# Changing a Minibinder for a Winged Helix-Turn-Helix Regulator

The target is a winged helix-turn-helix transcriptional regulator from Verrucomicrobiaceae: MSSSSRPCPALIARQASVFKALAHPGRMAMVHALADGPLPATQLATIAGCTPPTASRHLAVLRVAGVLRDERRGQQVFYHLSYPCVLSFAECIEHTEPDHQSSTPCCA

The starting design is an 89-residue minibinder: PLSPEEIEALIEFFDRRARRNPDDPGLQRVFERMRERLRTETFDSDADVLVALLDLMEEEPPEDDAAAARTFEELVAFREAFRAREAAQ

Predicted complex (target, then binder):
Amino acid sequence: MSSSSRPCPALIARQASVFKALAHPGRMAMVHALADGPLPATQLATIAGCTPPTASRHLAVLRVAGVLRDERRGQQVFYHLSYPCVLSFAECIEHTEPDHQSSTPCCA
Amino acid sequence: PLSPEEIEALIEFFDRRARRNPDDPGLQRVFERMRERLRTETFDSDADVLVALLDLMEEEPPEDDAAAARTFEELVAFREAFRAREAAQ
């Protein structure tokens, strides 16, 4: 292997910061919900199982980390994924157990 | 990573908030712990600071949720203003 093929420390730190922002079940639930299109904060709060003020703080973490962006549509703010590749990593985790997707409690 | 100047500004930010909330021991402890972490840990981004603050507030829920929400919003604005000045240079 070659030292020139390794990511620089700044990139590694930025990547770690994104993963720290994702390291919460409610925030990951919001990210998964956004896979199919933008959603308002109130719906994301319901999906994550938290109050609207708590959801607002989680959304701010994700937005500042660059995971989400907001879009104002009339009187509502809709959130979009900026990093759809986050879901690709989640899919890799799904493949860590042979029977997981066929027997997972979260789907049954 | 955040520069030493940025870290010192964040320490002062939380110190001012502690002085403005003398009668809320939960917020006082959260702000003290944030200042300790800013002195001893590396913070690579604004998101890392927000995560740390939110984790501490979940661990030691403040008595006044409105004051906690205001602090969080003010921190976001404080860092956005800093980034805007950086981008203008």
């Amino acid at each position: 292997m070659s030292s020139s093929s390794r990511p620089c420390p700044a990139l590694i730190a930025r990547q770690a910061s994104v993963f720290k922002a994702l390291a919460h079940p409610g925030r990951m639930a919001m990210v998964h919900a956004l896979a199919d299109g933008p959603l308002p904060a109130t719906q994301l709060a319901t999906i994550a199982g938290c109050t609207p003020p708590t959801a607002s703080r989680h959304l701010a973490v994700l937005r500042v980390a660059g995971v989400l962006r907001d879009e104002r549509r009339g009187q509502q703010v809709f959130y979009h994924l900026s990093y759809p590749c986050v879901l690709s990593f989640a899919e890799c985790i799904e493949h860590t157990e042979p029977d997981h997707q066929s027997s997972t409690p979260c789907c049954a | 990573p955040l520069s030493p100047e940025e870290i010192e500004a964040l320490i002062e930010f939380f110190d001012r908030r502690a002085r403005r909330n003398p009668d809320d021991p939960g917020l006082q402890r959260v702000f003290e712990r944030m200042r300790e972490r800013l002195r001893t840990e590396t913070f690579d981004s604004d998101a890392d600071v927000l995560v740390a603050l939110l984790d501490l507030m979940e661990e030691e829920p403040p008595e006044d949720d409105a004051a906690a929400a205001r602090t969080f919003e003010e921190l976001v604005a404080f860092r956005e203003a800093f980034r805007a000045r950086e981008a203008a240079q």

The site is largely helical. The binder's helix 3 and the loop before it meet target Ala13, Ser17 and Lys20, a hydrophobic patch at Val61, Val64 and Ala65, and the neighboring Arg57 and His58. Binder helix 4 reaches target Arg57 and Arg63. All structures and binding effects here are model predictions, not experimental findings.

Each variant is made from the running best, and every change is to the binder.

## 1. Glu80 to Asp

After Glu80 to Asp, the binder is predicted to hold the target more loosely than the starting design does. Glu80, in helix 4, forms a salt bridge with target Arg63. Asp keeps the charge but is one methylene shorter and only grazes the arginine, suggesting that reach matters.

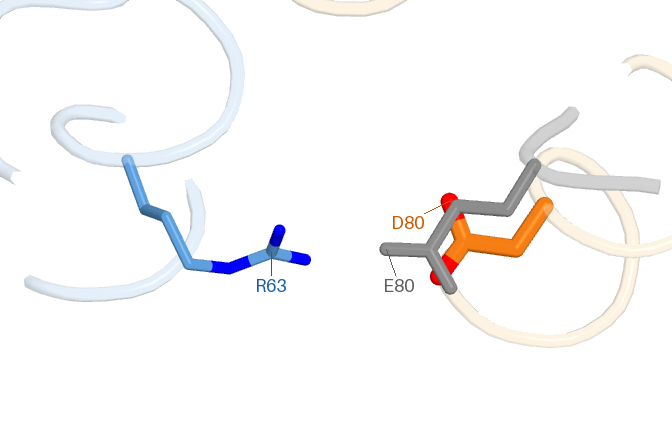
Glu80 to Asp beside target Arg63, with the old side chain gray, the new one orange and target residues blue. Here and below, any dashes link polar atoms that lie close in one sampled model; the text counts only contacts that most of the models share.

## 2. Glu80 to Tyr

The Glu80 to Tyr variant's predicted binding underperforms the running best. Tyr is long but uncharged, and it replaces the salt bridge to target Arg63 with no lasting contact. The position appears to need both length and negative charge, so Glu80 stays.

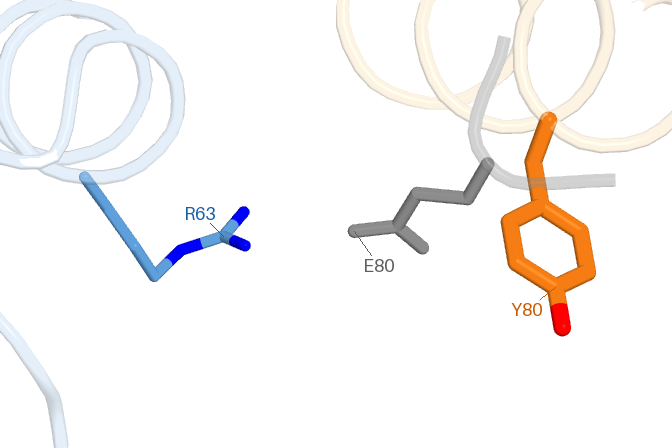
Glu80 to Tyr beside target Arg63.

## 3. Ala47 to Pro and Ala69 to Arg

Following Ala47 to Pro and Ala69 to Arg, predicted binding is much weaker. Ala47, in helix 3, originally nestles against target Val64 and Ala65, while Ala69, in helix 4, skims target Arg57. The variant has no reliable pose. Proline may distort the helix, or the added arginine may repel Arg57, but the two effects cannot be separated.

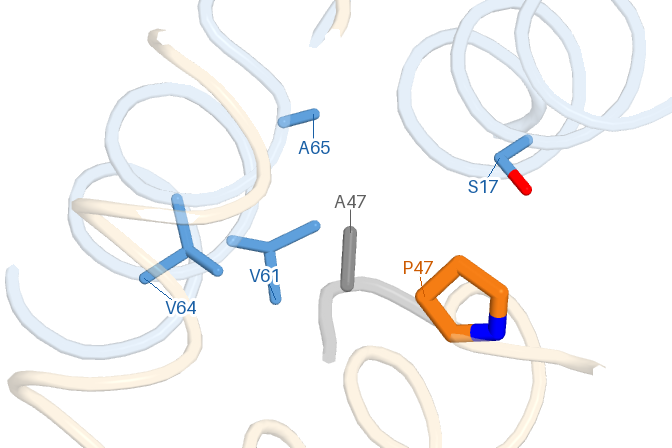
Ala47 to Pro, with the variant laid onto the earlier design's pose, near target Ser17, Val61, Val64 and Ala65.

## 4. Asp65 to Tyr and Phe72 to Glu

Here is what Asp65 to Tyr and Phe72 to Glu do: they sharply lower predicted affinity. Both helix 4 residues originally engage target Arg57, Asp65 through a salt bridge and Phe72 through packing. The variant cannot be placed with confidence. Removing two partners of one arginine is a plausible cause, though neither change is tested alone.

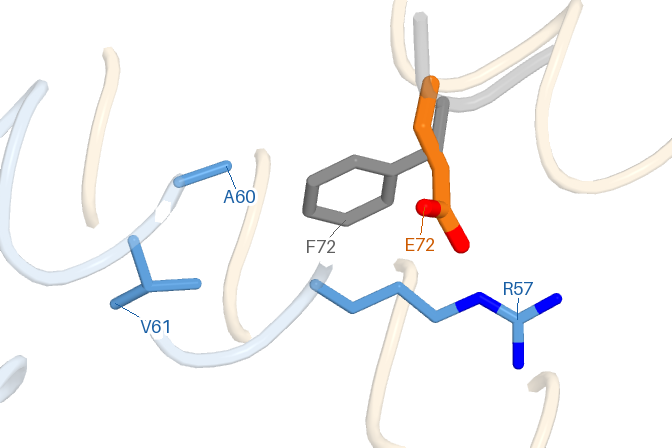
Phe72 to Glu near target Arg57, Ala60 and Val61.

## 5. Val51 to Leu

I would call Val51 to Leu a loser for predicted binding. Val51, in helix 3, lightly brushes target Lys20, Ala21, Arg27 and Val61. Leu packs against Lys20 and Val61, but binder Leu54 loses its contact with target His58. The extra bulk may unsettle the neighboring fit, and Val51 stays.

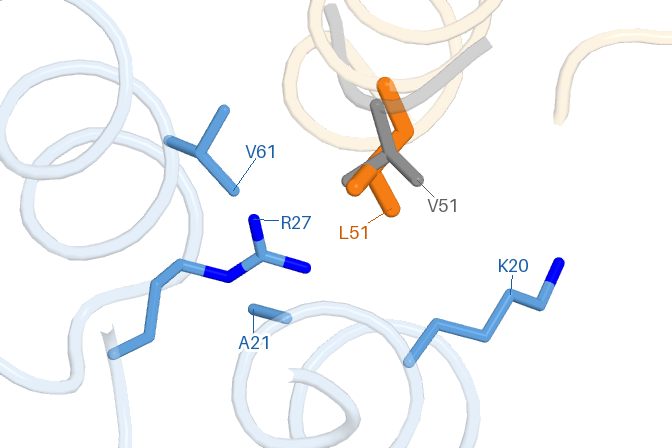
Val51 to Leu among target Lys20, Ala21, Arg27 and Val61.

## 6. Leu53 to Thr

After Leu53 to Thr, the binder is expected to hold the target more tightly than the running best does. Neither side chain at this helix 3 position makes a steady contact with the target, so contacts do not explain the gain. Thr53 is carried forward in the new running best.

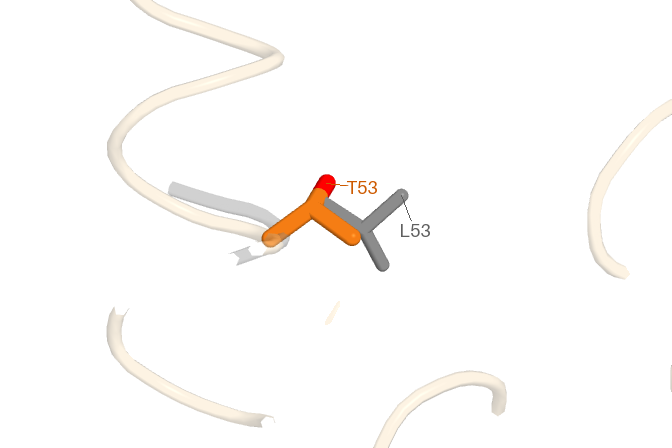
Leu53 to Thr, with no target residue close enough to be drawn.

## 7. Asp44 to Gln and Leu54 to Asn

With Asp44 to Gln and Leu54 to Asn, predicted binding underperforms the running best. Loop residue 44 rests against target Ala13 either way. In helix 3, Leu54 packs against target Arg57 and His58, whereas Asn hydrogen-bonds to both and touches target Val61. Binder Met57 also gains contact with Arg57. The new hydrogen bonds may not repay the cost of stripping water from a polar side chain, although Gln44 could also contribute. Neither change is kept.

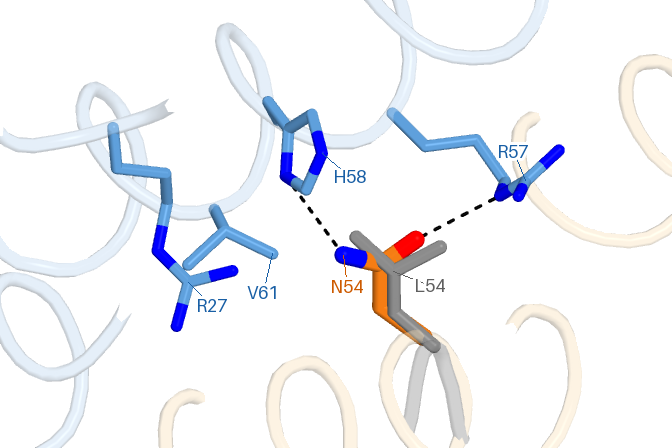
Leu54 to Asn among target Arg27, Arg57, His58 and Val61.

## 8. Ala68 to Val

Following Ala68 to Val, the binder is predicted to bind more weakly. In helix 4, Val presses against target Arg57, which Ala only skims. Meanwhile, binder Asp65 loses its salt bridge to Arg57, and binder Glu58 loses a hydrogen bond that the running best makes to target His24. The added packing seems a poor trade for these polar links, so Ala68 stays.

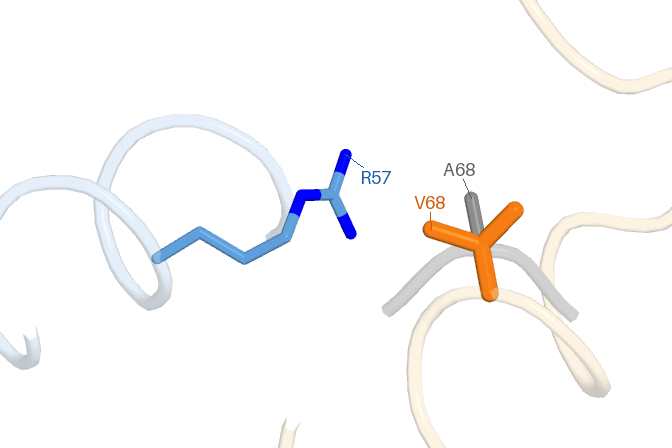
Ala68 to Val beside target Arg57.

## 9. Leu54 to Asn and Asp65 to Glu

Together, Leu54 to Asn and Asp65 to Glu lower predicted affinity. Asn54 again hydrogen-bonds to target Arg57 and His58. In the running best, Asp65 hydrogen-bonds to target Thr51, packs against Pro53 and pairs with Arg57. Glu adds a hydrogen bond to target Thr54 and packing on Thr51, but loses the salt bridge.

Elsewhere, binder Met57, Glu58 and Arg79 gain packing, while binder Leu50 loses touch with target Val61. Both Asn54 variants fare worse, which casts suspicion on that change without isolating it. The pair is dropped.

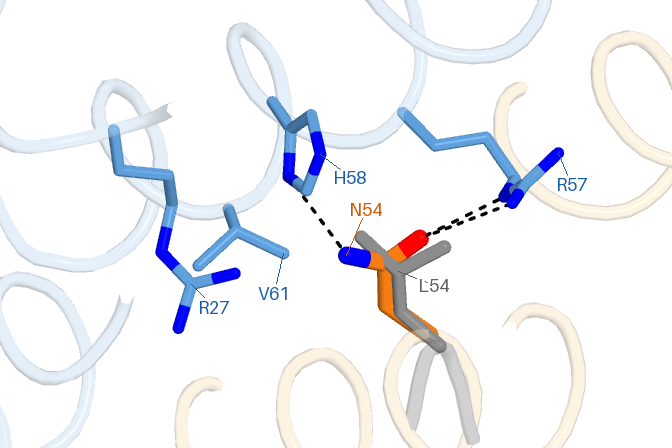
Leu54 to Asn with target Arg27, Arg57, His58 and Val61.

## 10. Asp65 to Glu and Thr71 to Ser

I would call Asp65 to Glu with Thr71 to Ser a winner for predicted binding. This time Glu65 keeps its contacts with target Thr51 and Pro53 and the Arg57 salt bridge, while adding the hydrogen bond to target Thr54. Residue 71, also in helix 4, has no steady target contact before or after. The longer reach of Glu is a plausible explanation, but a contribution from Ser71 cannot be excluded. Both changes join the running best.

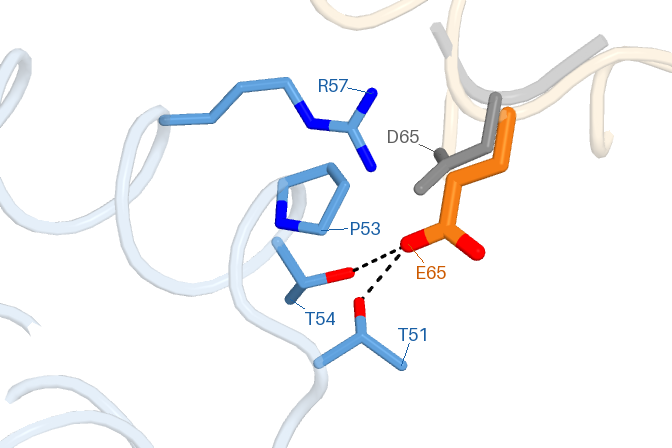
Asp65 to Glu among target Thr51, Pro53, Thr54 and Arg57.

## 11. Glu58 to Gln

After Glu58 to Gln, the modelled hold on the target is looser than that of the running best. Glu58, in helix 3, hydrogen-bonds to target His24, whereas the neutral Gln only grazes target His24 and His58. Binder Glu65 also loses target Thr54, and binder Phe72 loses a contact with target Val61. The carboxylate is probably the better partner for His24, and it stays.

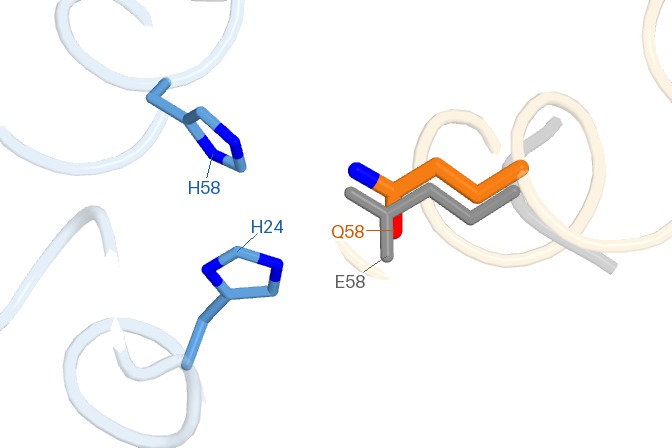
Glu58 to Gln near target His24 and His58.

## 12. Pro61 to Gln

The Pro61 to Gln variant's predicted binding parallels the running best. This loop position makes no lasting target contact with either residue. Binder Glu65 and Phe72 again lose target Thr54 and Val61, respectively, so those losses alone need not lower predicted affinity. Pro61 stays.

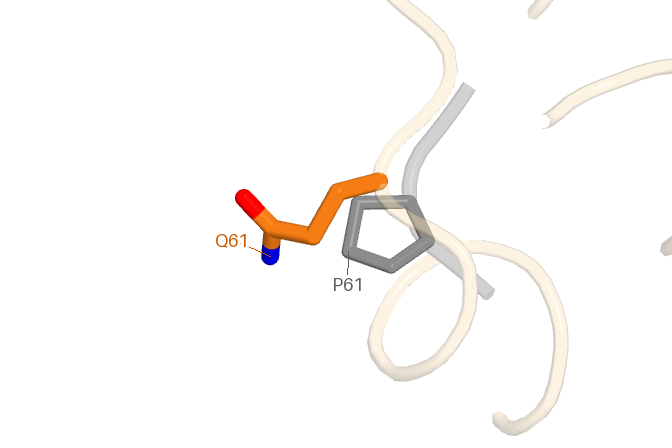
Pro61 to Gln, with no target residue close enough to be drawn.

## 13. Leu50 to Ile and Glu58 to Asp

Following Leu50 to Ile and Glu58 to Asp, predicted binding is far weaker. In the running best, these helix 3 residues supply packing against target Val61 and Val64 and the hydrogen bond to target His24. The variant yields no dependable pose. Ile branches nearer the backbone than Leu, and Asp is shorter than Glu, so either apparently conservative change could spoil the fit.

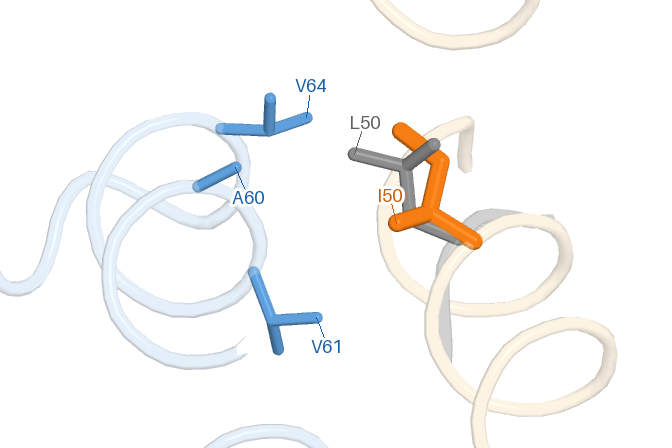
Leu50 to Ile near target Ala60, Val61 and Val64.

## 14. Asp15 to Ala and Ala66 to Glu

Together, Asp15 to Ala and Ala66 to Glu leave predicted affinity about the same. Residue 15, in helix 1, has no steady target contact in either form. In helix 4, Glu66 just reaches target Pro53, which Ala does not engage. Both appear peripheral, and neither change is kept.

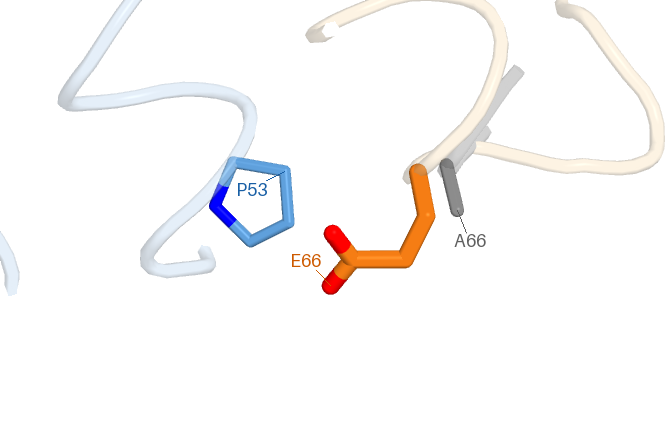
Ala66 to Glu beside target Pro53.

## 15. Asp44 to Glu and Val76 to Leu

I would call Asp44 to Glu with Val76 to Leu a loser for predicted binding. Loop residue 44 still rests on target Ala13. In helix 4, Val76 only brushes target Ala60 and Arg63, while Leu packs against Ala60. However, binder Leu50 and Phe72 both lose target Val61, and binder Glu65 loses target Thr54. Leu may wedge the surfaces apart, though its effect is not separated from that of Glu44. Both are dropped.

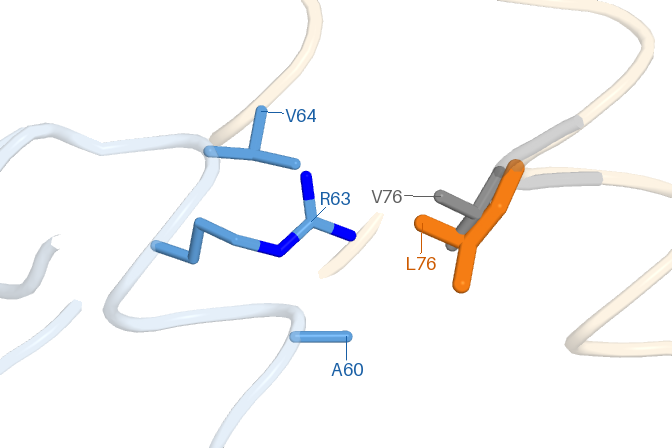
Val76 to Leu near target Ala60, Arg63 and Val64.

## 16. Glu65 to Arg

After Glu65 to Arg, the binder is predicted to hold the target more loosely than the running best does. Arg retains none of this helix 4 position's contacts with target Thr51, Pro53, Thr54 and Arg57. Binder Asp48 gains packing on target Ser17, while binder Phe72 loses target Val61. The reversed charge probably repels Arg57, and Glu65 stays.

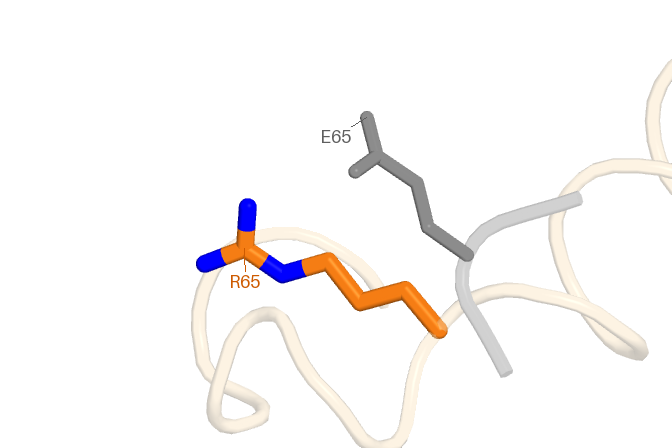
Glu65 to Arg, with the old binder laid onto the new pose and no target residue close enough to be drawn.

## What the target wants from a binder

The overall best is variant 10, carrying Leu53 to Thr, Asp65 to Glu and Thr71 to Ser: PLSPEEIEALIEFFDRRARRNPDDPGLQRVFERMRERLRTETFDSDADVLVATLDLMEEEPPEDEAAAARSFEELVAFREAFRAREAAQ

Its interface is modelled with confidence, and its predicted binding is far better than that of the starting design.

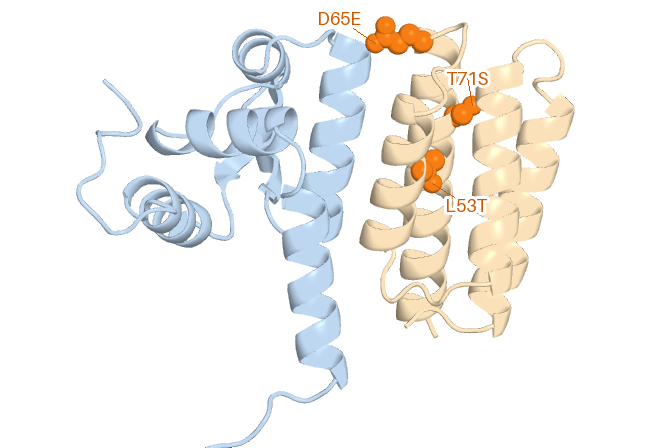
The final complex, with the target pale blue, the binder pale orange and side chains that differ from the start as orange spheres.

The predictions favor acidic side chains with enough reach: binder Glu80 for target Arg63, Glu58 for target His24, and Glu65 for target Arg57, Thr51 and Thr54. Binder Asp48 pairs with target Lys20 and joins binder Ser45 in hydrogen-bonding to target Ser17, although neither is varied here.

They also favor keeping the nonpolar contacts: binder Ala47 and Leu50 on the target patch around Val64, Leu54 against target Arg57 and His58, and Phe72 against target Arg57 and Val61. The evidence for these comes from paired changes, so their individual importance is uncertain. Binder Thr53 is predicted to help, for reasons the contacts do not reveal.

The predictions argue against shortening or neutralizing Glu80, neutralizing Glu58 and placing a positive charge at binder position 65. They also disfavor extra bulk at binder positions 51 and 68, and possibly 76, where each new packing contact comes with losses elsewhere in the interface.